A proline stands out at this site, following a loop of small and hydrophobic residues that has charged side chains on either flank. It belongs to a bacterial restriction endonuclease subunit S, possibly just one domain of it, and the binder is an antibody Fv. Every structure and outcome here is a computational prediction, and none comes from an assay.

Target sequence: MNVENDWEQRKLGELVGIYDGVHQTPDYQDSGIMFLSVENIATLKSEKYISEAAFERDYKVYPEKGDILMTRIGDVGTTNVVETAEKVAFYVSLALLKPNGIDSYFLSNAMKTNPFLKGLRERTLVTAIPQKINKDEIGKIDIFITNNDEEQKKIGAYFHNLDNLITLHQRQHKLHLNMLL

Starting Fv: VH: DVQLQESGPSLVKPSQTLSLTCSVTGDSIKDEIWSWIRKFPGNRLEYMGYVYTPDDYNYNPSLKSRISITRDTSKNQYYLDLNSVTTEDTATYYCANLNKAYWGQGTLVTVSA VL: DIVLTQSPATLSVTPGNSVSLSCRASQSVGDYLHWYQQKSHESPRLLIKYASTLLSGIPSRFSGSGSGTDFTLSINSVETEDFGMYFCQQNSGNTLTFGGGTKLEIK

This is the structural model for those sequences.
């Protein structure tokens, strides 16, 4: 079947729910619920924790397996897919994207394409340091996607495997297939 | 509309600490990056640094041993402290949200014996 | 530190004529270069972001161009309210610096 005929432009906010984390520095604990911020985006691992009481109080919506975290501050737009089933908390410097009916790895890689990155830049507040995007602007970004579920899964798995290989073999080899598409 | 207003002394003696307050009305300071900029006699602008959260701030390296930028979200204010001032710190000091292009009116601080 | 050098330091012009103001960066800033106007006794006012994007409410006689290290602010048919100081500003990398300014004054 013709894959190209299923592609369309959508607003990111039509495909995900968008949430931010807490706006205050939490009271860190030696153990408990792991707390993520922008420095943790690459690994989704942190040495910082909050109490379960603080988590229950402050996180009515929280990261779940298959959700996407994206940086809102600094190098805006860096994403990672949540792969743990354990509860994690996150700081305001990250946006939480909850996919609705779209493959998480496909979406995460579609967010690395030039059309998406142009929209991201237009909505990023970039005259200062660090750079920042407001939560309300994230959902307005145009993204180019396929509606075919099988195609999403195949593309998502391909990019996920390619990202793993690039990580293992050195960062200077920065060839992403979205630059060639 | 958002308004920023600087307040503090207009005259500070050498070796003292210059302390300024920026009061923000019309919006919350919580999820915004707040900066201090100064303009010297002769119209040179210098970026001093920003505060975003207690854990996320940065300062101009030329000032890093003397400067502190902090905030109080309950008062909707942020602050500049510049230690050990000299006459070379005489300038007009601005608070600003550069990303939204909001600037205070500026306050002239003279450092003089 | 990225140094922004603005030239000329002072530019005298008769209203109605067009001018160009230069900003040169000591190393590439991509298009992370912005232009401000500051009139006497006023705060700086952002005119142009990303080298060439005019802010809402700024007259169309203002325009910006350039990338990398060489940037230009152009004012077509200068009006009396345009006299004042003009600064470029960069935020490439983790530093933020301003140029030394160009004074636009009546000839």

Binder residues carry H: or L: for the heavy or light chain, target residues have no prefix, and numbering runs sequentially along each chain. The proline is P130. At the start, CDR-H3 and CDR-L3 hold the loop just before it, while CDR-H1 and CDR-H2 reach toward H23, T25, R72 and V92. The parent is always the best design so far.

## Design 1: two light-chain tyrosines

Carrying L:Y32N + L:Y50S, the binder is predicted to bind better than the starting Fv. In CDR-L1, L:Y32 rests against Q131, and the asparagine turns this into a hydrogen bond, which suits an amide partner. In CDR-L2, the serine gives up the tyrosine's packing against R121 and only grazes V126. Elsewhere, L:H34 settles against V126 and H:K100 against L125. Either mutation could account for the gain, and both go forward.

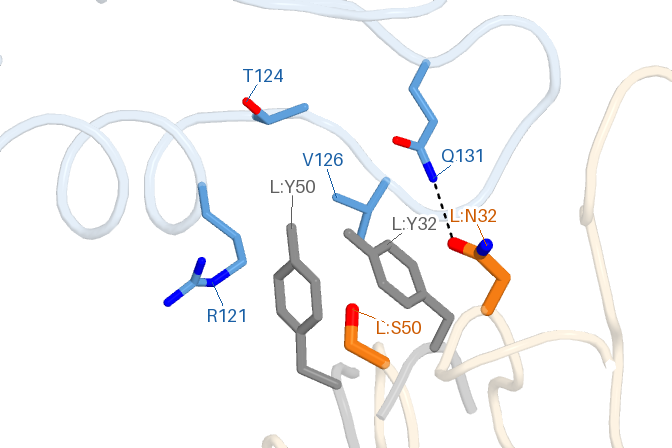
L:Y32N + L:Y50S near R121, V126 and Q131, with old side chains in gray, new ones in orange and target residues in blue. Only one of the repeated predictions is pictured each time, with dashes for its possible hydrogen bonds; only those that persist from model to model count as bonds in the text.

## Design 2: CDR-H1 and CDR-L2

Adding H:E32D + L:S50Y should make binding much weaker. In the parent, H:E32 only brushes K132 and N134, and L:S50 only brushes V126. The variant cannot be placed reliably on the target, and such marginal contacts do not explain so large a drop. Design 1 remains the parent.

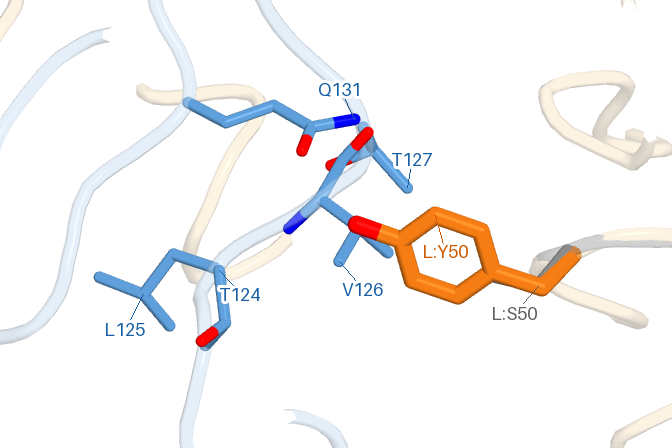
L:S50Y laid onto the parent's pose, near T124, L125, V126 and T127.

## Design 3: an aspartate, a serine and a leucine

With H:D31Q + L:S50N + L:L96W, predicted binding is far down on the parent. H:D31 in CDR-H1 forms a salt bridge with R72, despite lying near the like charge of D20, and a neutral glutamine cannot keep that pairing. L:L96 in CDR-L3 fits against A128 and I129, where tryptophan may be too large, while L:S50 has little to lose. No dependable pose emerges to test these guesses, and the mutations are dropped.

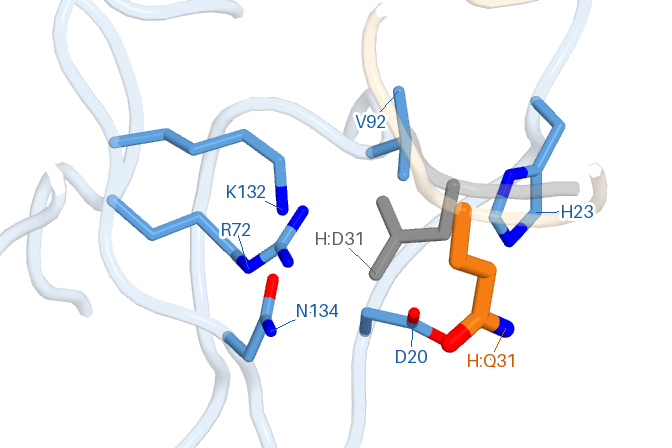
H:D31Q laid onto the parent's pose, near D20, H23, R72 and K132.

## Design 4: proline and threonine in the heavy chain

Given H:K30P + H:Y52T, modelled binding drops sharply. H:K30 leans on H23, and H:Y52 in CDR-H2 covers I73 and V92 while hydrogen bonding to R72. Threonine probably falls short of that hydrophobic patch, and proline may constrain the CDR-H1 backbone. The variant's placement is uncertain, and the parent stands.

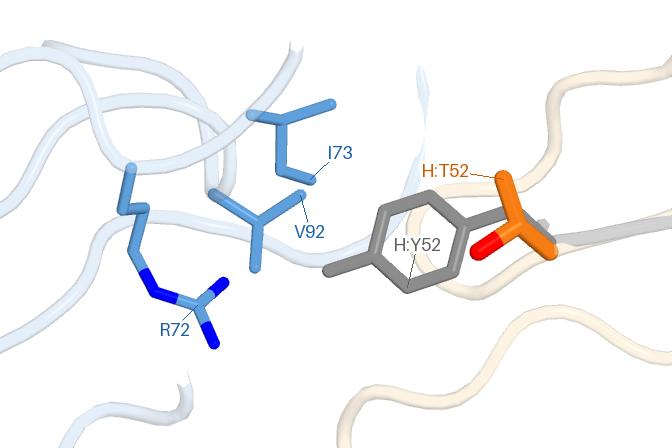
H:Y52T laid onto the parent's pose, beside R72, I73 and V92.

## Design 5: beside the proline

The binder carrying H:I33Y + H:D56V is expected to fall far short of the parent. H:I33 in CDR-H1 sits against P130 and K132, and a tyrosine ring may not fit as well as the compact isoleucine. H:D56 in CDR-H2 hardly meets Y91, though valine also removes its charge. Without a trustworthy pose the cause stays open, and neither mutation is kept.

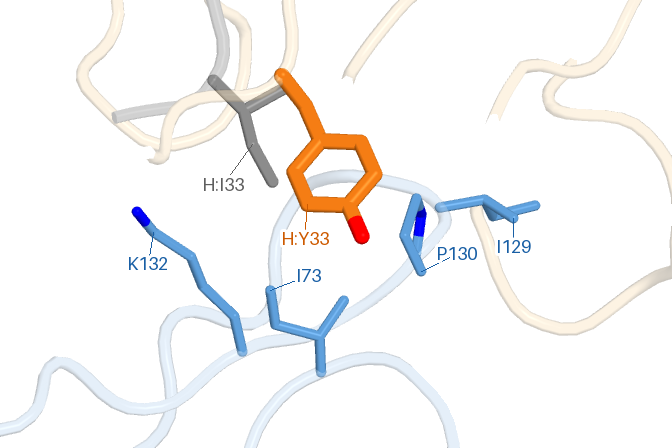
H:I33Y beside I129, P130 and K132.

## Design 6: CDR-H3 and CDR-L3

Carrying H:N99L + H:K100W + L:G93F, the binder is predicted to bind far worse. H:N99 hydrogen bonds to the backbone of T127 and A128, which a leucine side chain cannot do. H:K100 lies against L125 and L:G93 skims I129, so large rings there could crowd the loop. The loop looks hydrophobic, but its exposed backbone probably needs polar partners. The model finds no convincing pose, and the parent is unchanged.

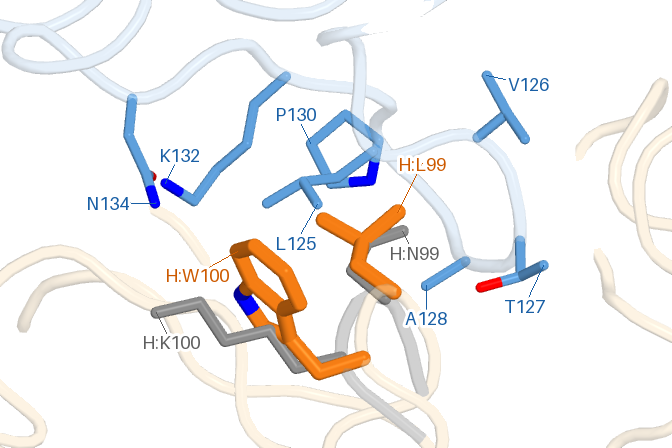
H:N99L + H:K100W laid onto the parent's pose, along L125, V126, T127 and A128.

## Design 7: the light chain along the loop

Adding L:S50Y + L:N91S should weaken binding greatly. The tyrosine gains contacts, lying against R121 and V126 and hydrogen bonding to the backbone of R121 and T124. In CDR-L3, however, L:N91 bonds to the backbone of both V126 and A128, and the shorter serine keeps only the V126 bond. H:N99 also lets go of the A128 backbone, and L:N32 of Q131. A looser hold on the loop is a plausible cause, although the serine is not tested alone. Design 1 stays.

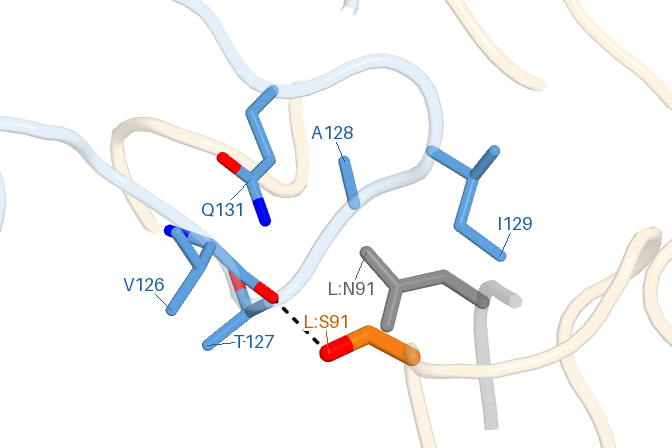
L:N91S facing V126, T127, A128 and I129.

## Design 8: two glutamates

With H:I33E + H:Y50E, computed binding is far below the parent's. H:I33 and the CDR-H2 residue H:Y50 together cover P130, with the tyrosine extending over I129. Although K132 is nearby, carboxylates on this nonpolar surface would probably shed water for little return. The variant has no reliable pose and is set aside.

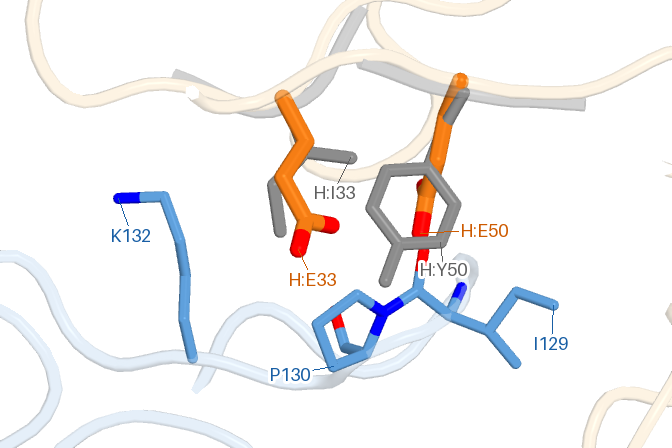
H:I33E + H:Y50E laid onto the parent's pose, near I129, P130 and K132.

## Design 9: all three heavy-chain loops

Given H:K30T + H:Y52W + H:L98T, predicted binding falls steeply. These positions contact H23, the R72, I73 and V92 patch, and the central loop, respectively. H:L98 in CDR-H3 rests on A128 and bonds through its backbone to T127, and a β-branched threonine might disturb that arrangement. The pose is too uncertain to single out any mutation, and none is retained.

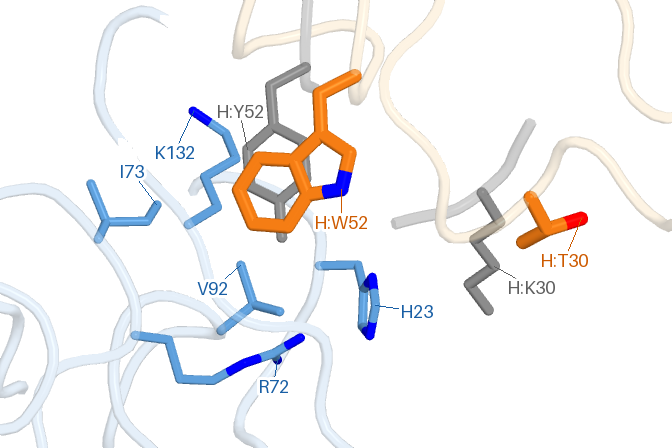
H:Y52W + H:K30T near H23, R72, I73 and V92.

## Design 10: two aspartates and a tryptophan

The binder carrying H:K30D + H:E32D + H:Y52W is expected to outperform the parent. H:D30 stays against H23 and adds a hydrogen bond to it. The tryptophan gives up the bond to R72 but spreads across I73, Y91, V92 and S93, while H:D32 remains peripheral. Nearby, H:D55 gains a bond to the T25 backbone and H:D56 one to Y91.

H:Y52W also appears in design 9 and H:E32D in design 2, so those losses depend on the accompanying mutations. This becomes the parent.

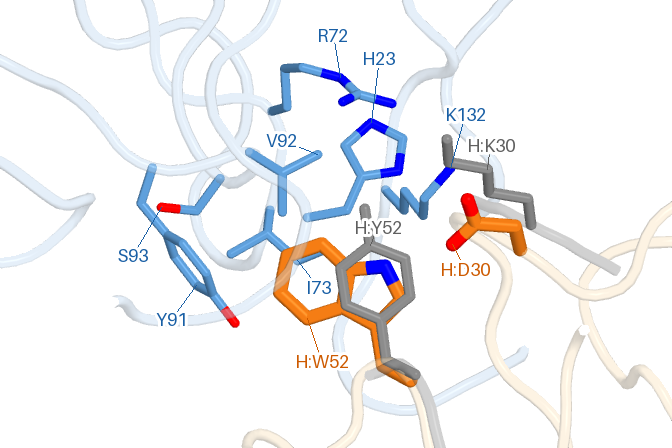
H:Y52W + H:K30D near H23, I73, Y91, V92 and S93.

## Design 11: tyrosine, glutamine and histidine

Carrying H:W52Y + L:S50Q + L:N91H, the binder is predicted to bind worse, and its pose shifts. The tyrosine leaves the I73 and V92 patch to rest on K132 and bond with R72 and N134. L:Q50 reaches V126, but L:H91 makes none of the asparagine's bonds to the loop backbone, and H:D30 loses its bond to H23. As in design 7, replacing L:N91 accompanies a loss, suggesting that its amide suits this backbone. Design 10 is kept.

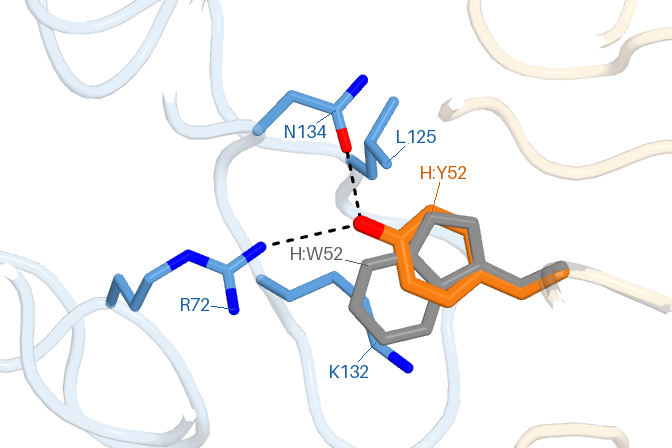
H:W52Y near R72, K132 and N134, with the parent laid onto the new pose.

## Design 12: CDR-H3 and CDR-L2

Adding H:N99D + L:S50Y should make binding tighter, and the Fv shifts on the target. H:D99 keeps the contact with L125 and a bond to T127, but exchanges the backbone of T127 and A128 for that of V126. L:Y50 lies against R121 and hydrogen bonds to T124, well beyond the serine's reach. H:I33 moves from P130 to L125, H:D32 finds N134, and H:D31 loses its hold on K132 while gaining the K135 backbone.

The same tyrosine is present in designs 2 and 7, so its value seems to depend on its neighbors and the pose. Both mutations enter the new parent.

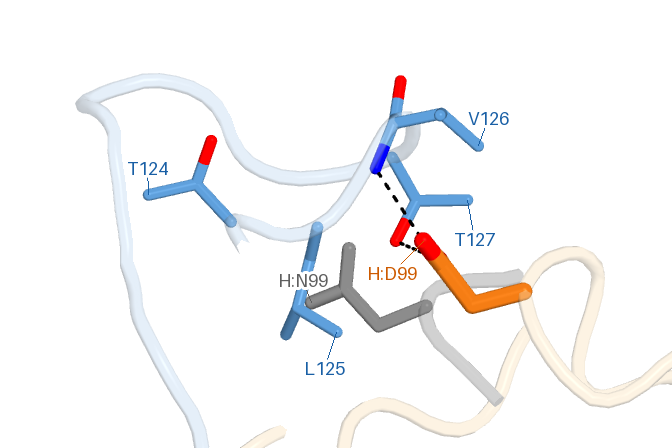
H:N99D beside L125, V126 and T127, with the parent laid onto the new pose.

## Design 13: CDR-H1 and the light framework

With H:I33Y + L:K49Y, modelled binding is far down. H:Y33 leaves T127 and extends to P130 and K132, bonding to the P130 backbone, while K132 loses its salt bridge with H:D56 and its bond to H:Y50. The framework residue L:K49 donates hydrogen bonds to the backbone of E122 and T124 at a helix end, a favorable place for a positive charge. Tyrosine keeps only the V126 contact. Either disruption could outweigh the new contacts, and design 12 stays.

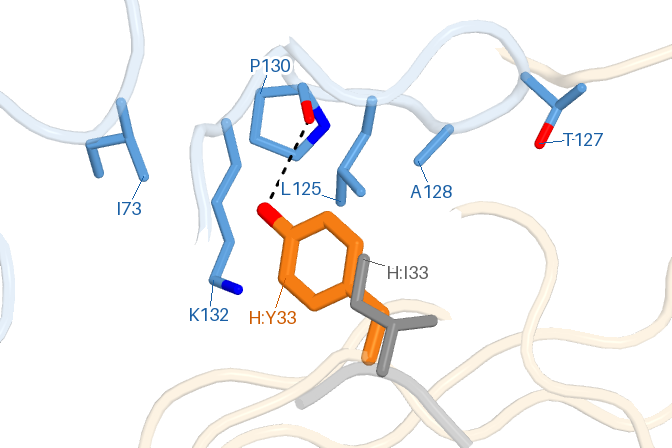
H:I33Y among L125, T127, A128, P130 and K132.

## Design 14: the edges of the interface

Given H:D55V + L:T95D, predicted binding drops. H:D55 in CDR-H2 hydrogen bonds to both the side chain and the backbone of T25, whereas valine can do neither and merely grazes Y91. In CDR-L3, L:T95 and L:D95 are equally marginal to I129. Losing T25 is the likelier explanation, though the added charge may contribute. The parent holds.

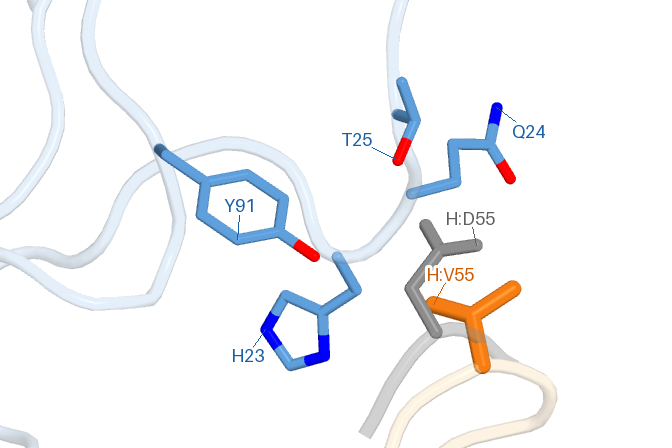
H:D55V near Q24, T25 and Y91.

## Design 15: glutamine and arginine

The binder carrying H:D30Q + L:K49R is expected to underperform the parent by a wide margin. Glutamine lengthens and neutralizes the partner of H23. Arginine keeps the charge of L:K49, but its broad guanidinium may not fit the backbone of E122 and T124. No credible pose is available to distinguish these possibilities, and both mutations are dropped.

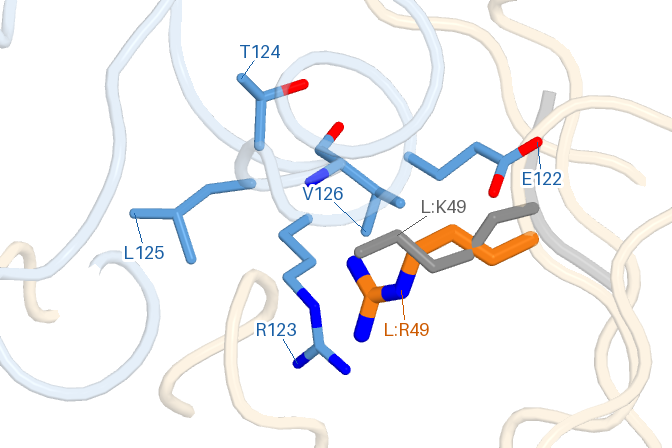
L:K49R laid onto the parent's pose, near E122, T124 and V126.

## What this target wants

The best overall is design 12, predicted to bind far better than the start and with a confidently modelled interface. It carries H:K30D + H:E32D + H:Y52W + H:N99D + L:Y32N, with L:Y50 restored.

Final Fv: VH: DVQLQESGPSLVKPSQTLSLTCSVTGDSIDDDIWSWIRKFPGNRLEYMGYVWTPDDYNYNPSLKSRISITRDTSKNQYYLDLNSVTTEDTATYYCANLDKAYWGQGTLVTVSA VL: DIVLTQSPATLSVTPGNSVSLSCRASQSVGDNLHWYQQKSHESPRLLIKYASTLLSGIPSRFSGSGSGTDFTLSINSVETEDFGMYFCQQNSGNTLTFGGGTKLEIK

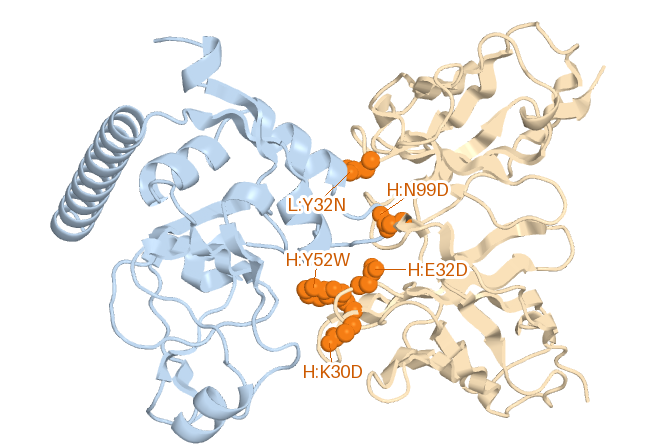
The final complex, with the target in pale blue, the binder in pale orange and the side chains that differ from the start as orange spheres.

The predictions favor a binder that meets both the backbone and the side chains of the loop from L125 to I129. Short polar residues, H:D99 and L:N91, supply hydrogen bonds, while the aliphatic H:I33, H:L98 and L:L96 supply packing and H:Y50 does both. On one flank, the favored arrangement is a broad aromatic, H:W52, over I73 and V92, surrounded by aspartates: H:D30 for H23, H:D31 for R72, H:D32 for N134, H:D55 for T25 and H:D56 for K132. On the other, L:K49 meets the backbone at the helix end, L:D31 pairs with R121, and L:Y50 suits R121 and T124 in the final pose.

The predictions disfavor replacing L:N91 or L:K49, neutralizing the interface aspartates, and putting extra bulk or charge in place of the hydrophobic residues against the central loop. Since these mutations all come in combinations, each preference is an inference that may depend on the surrounding residues.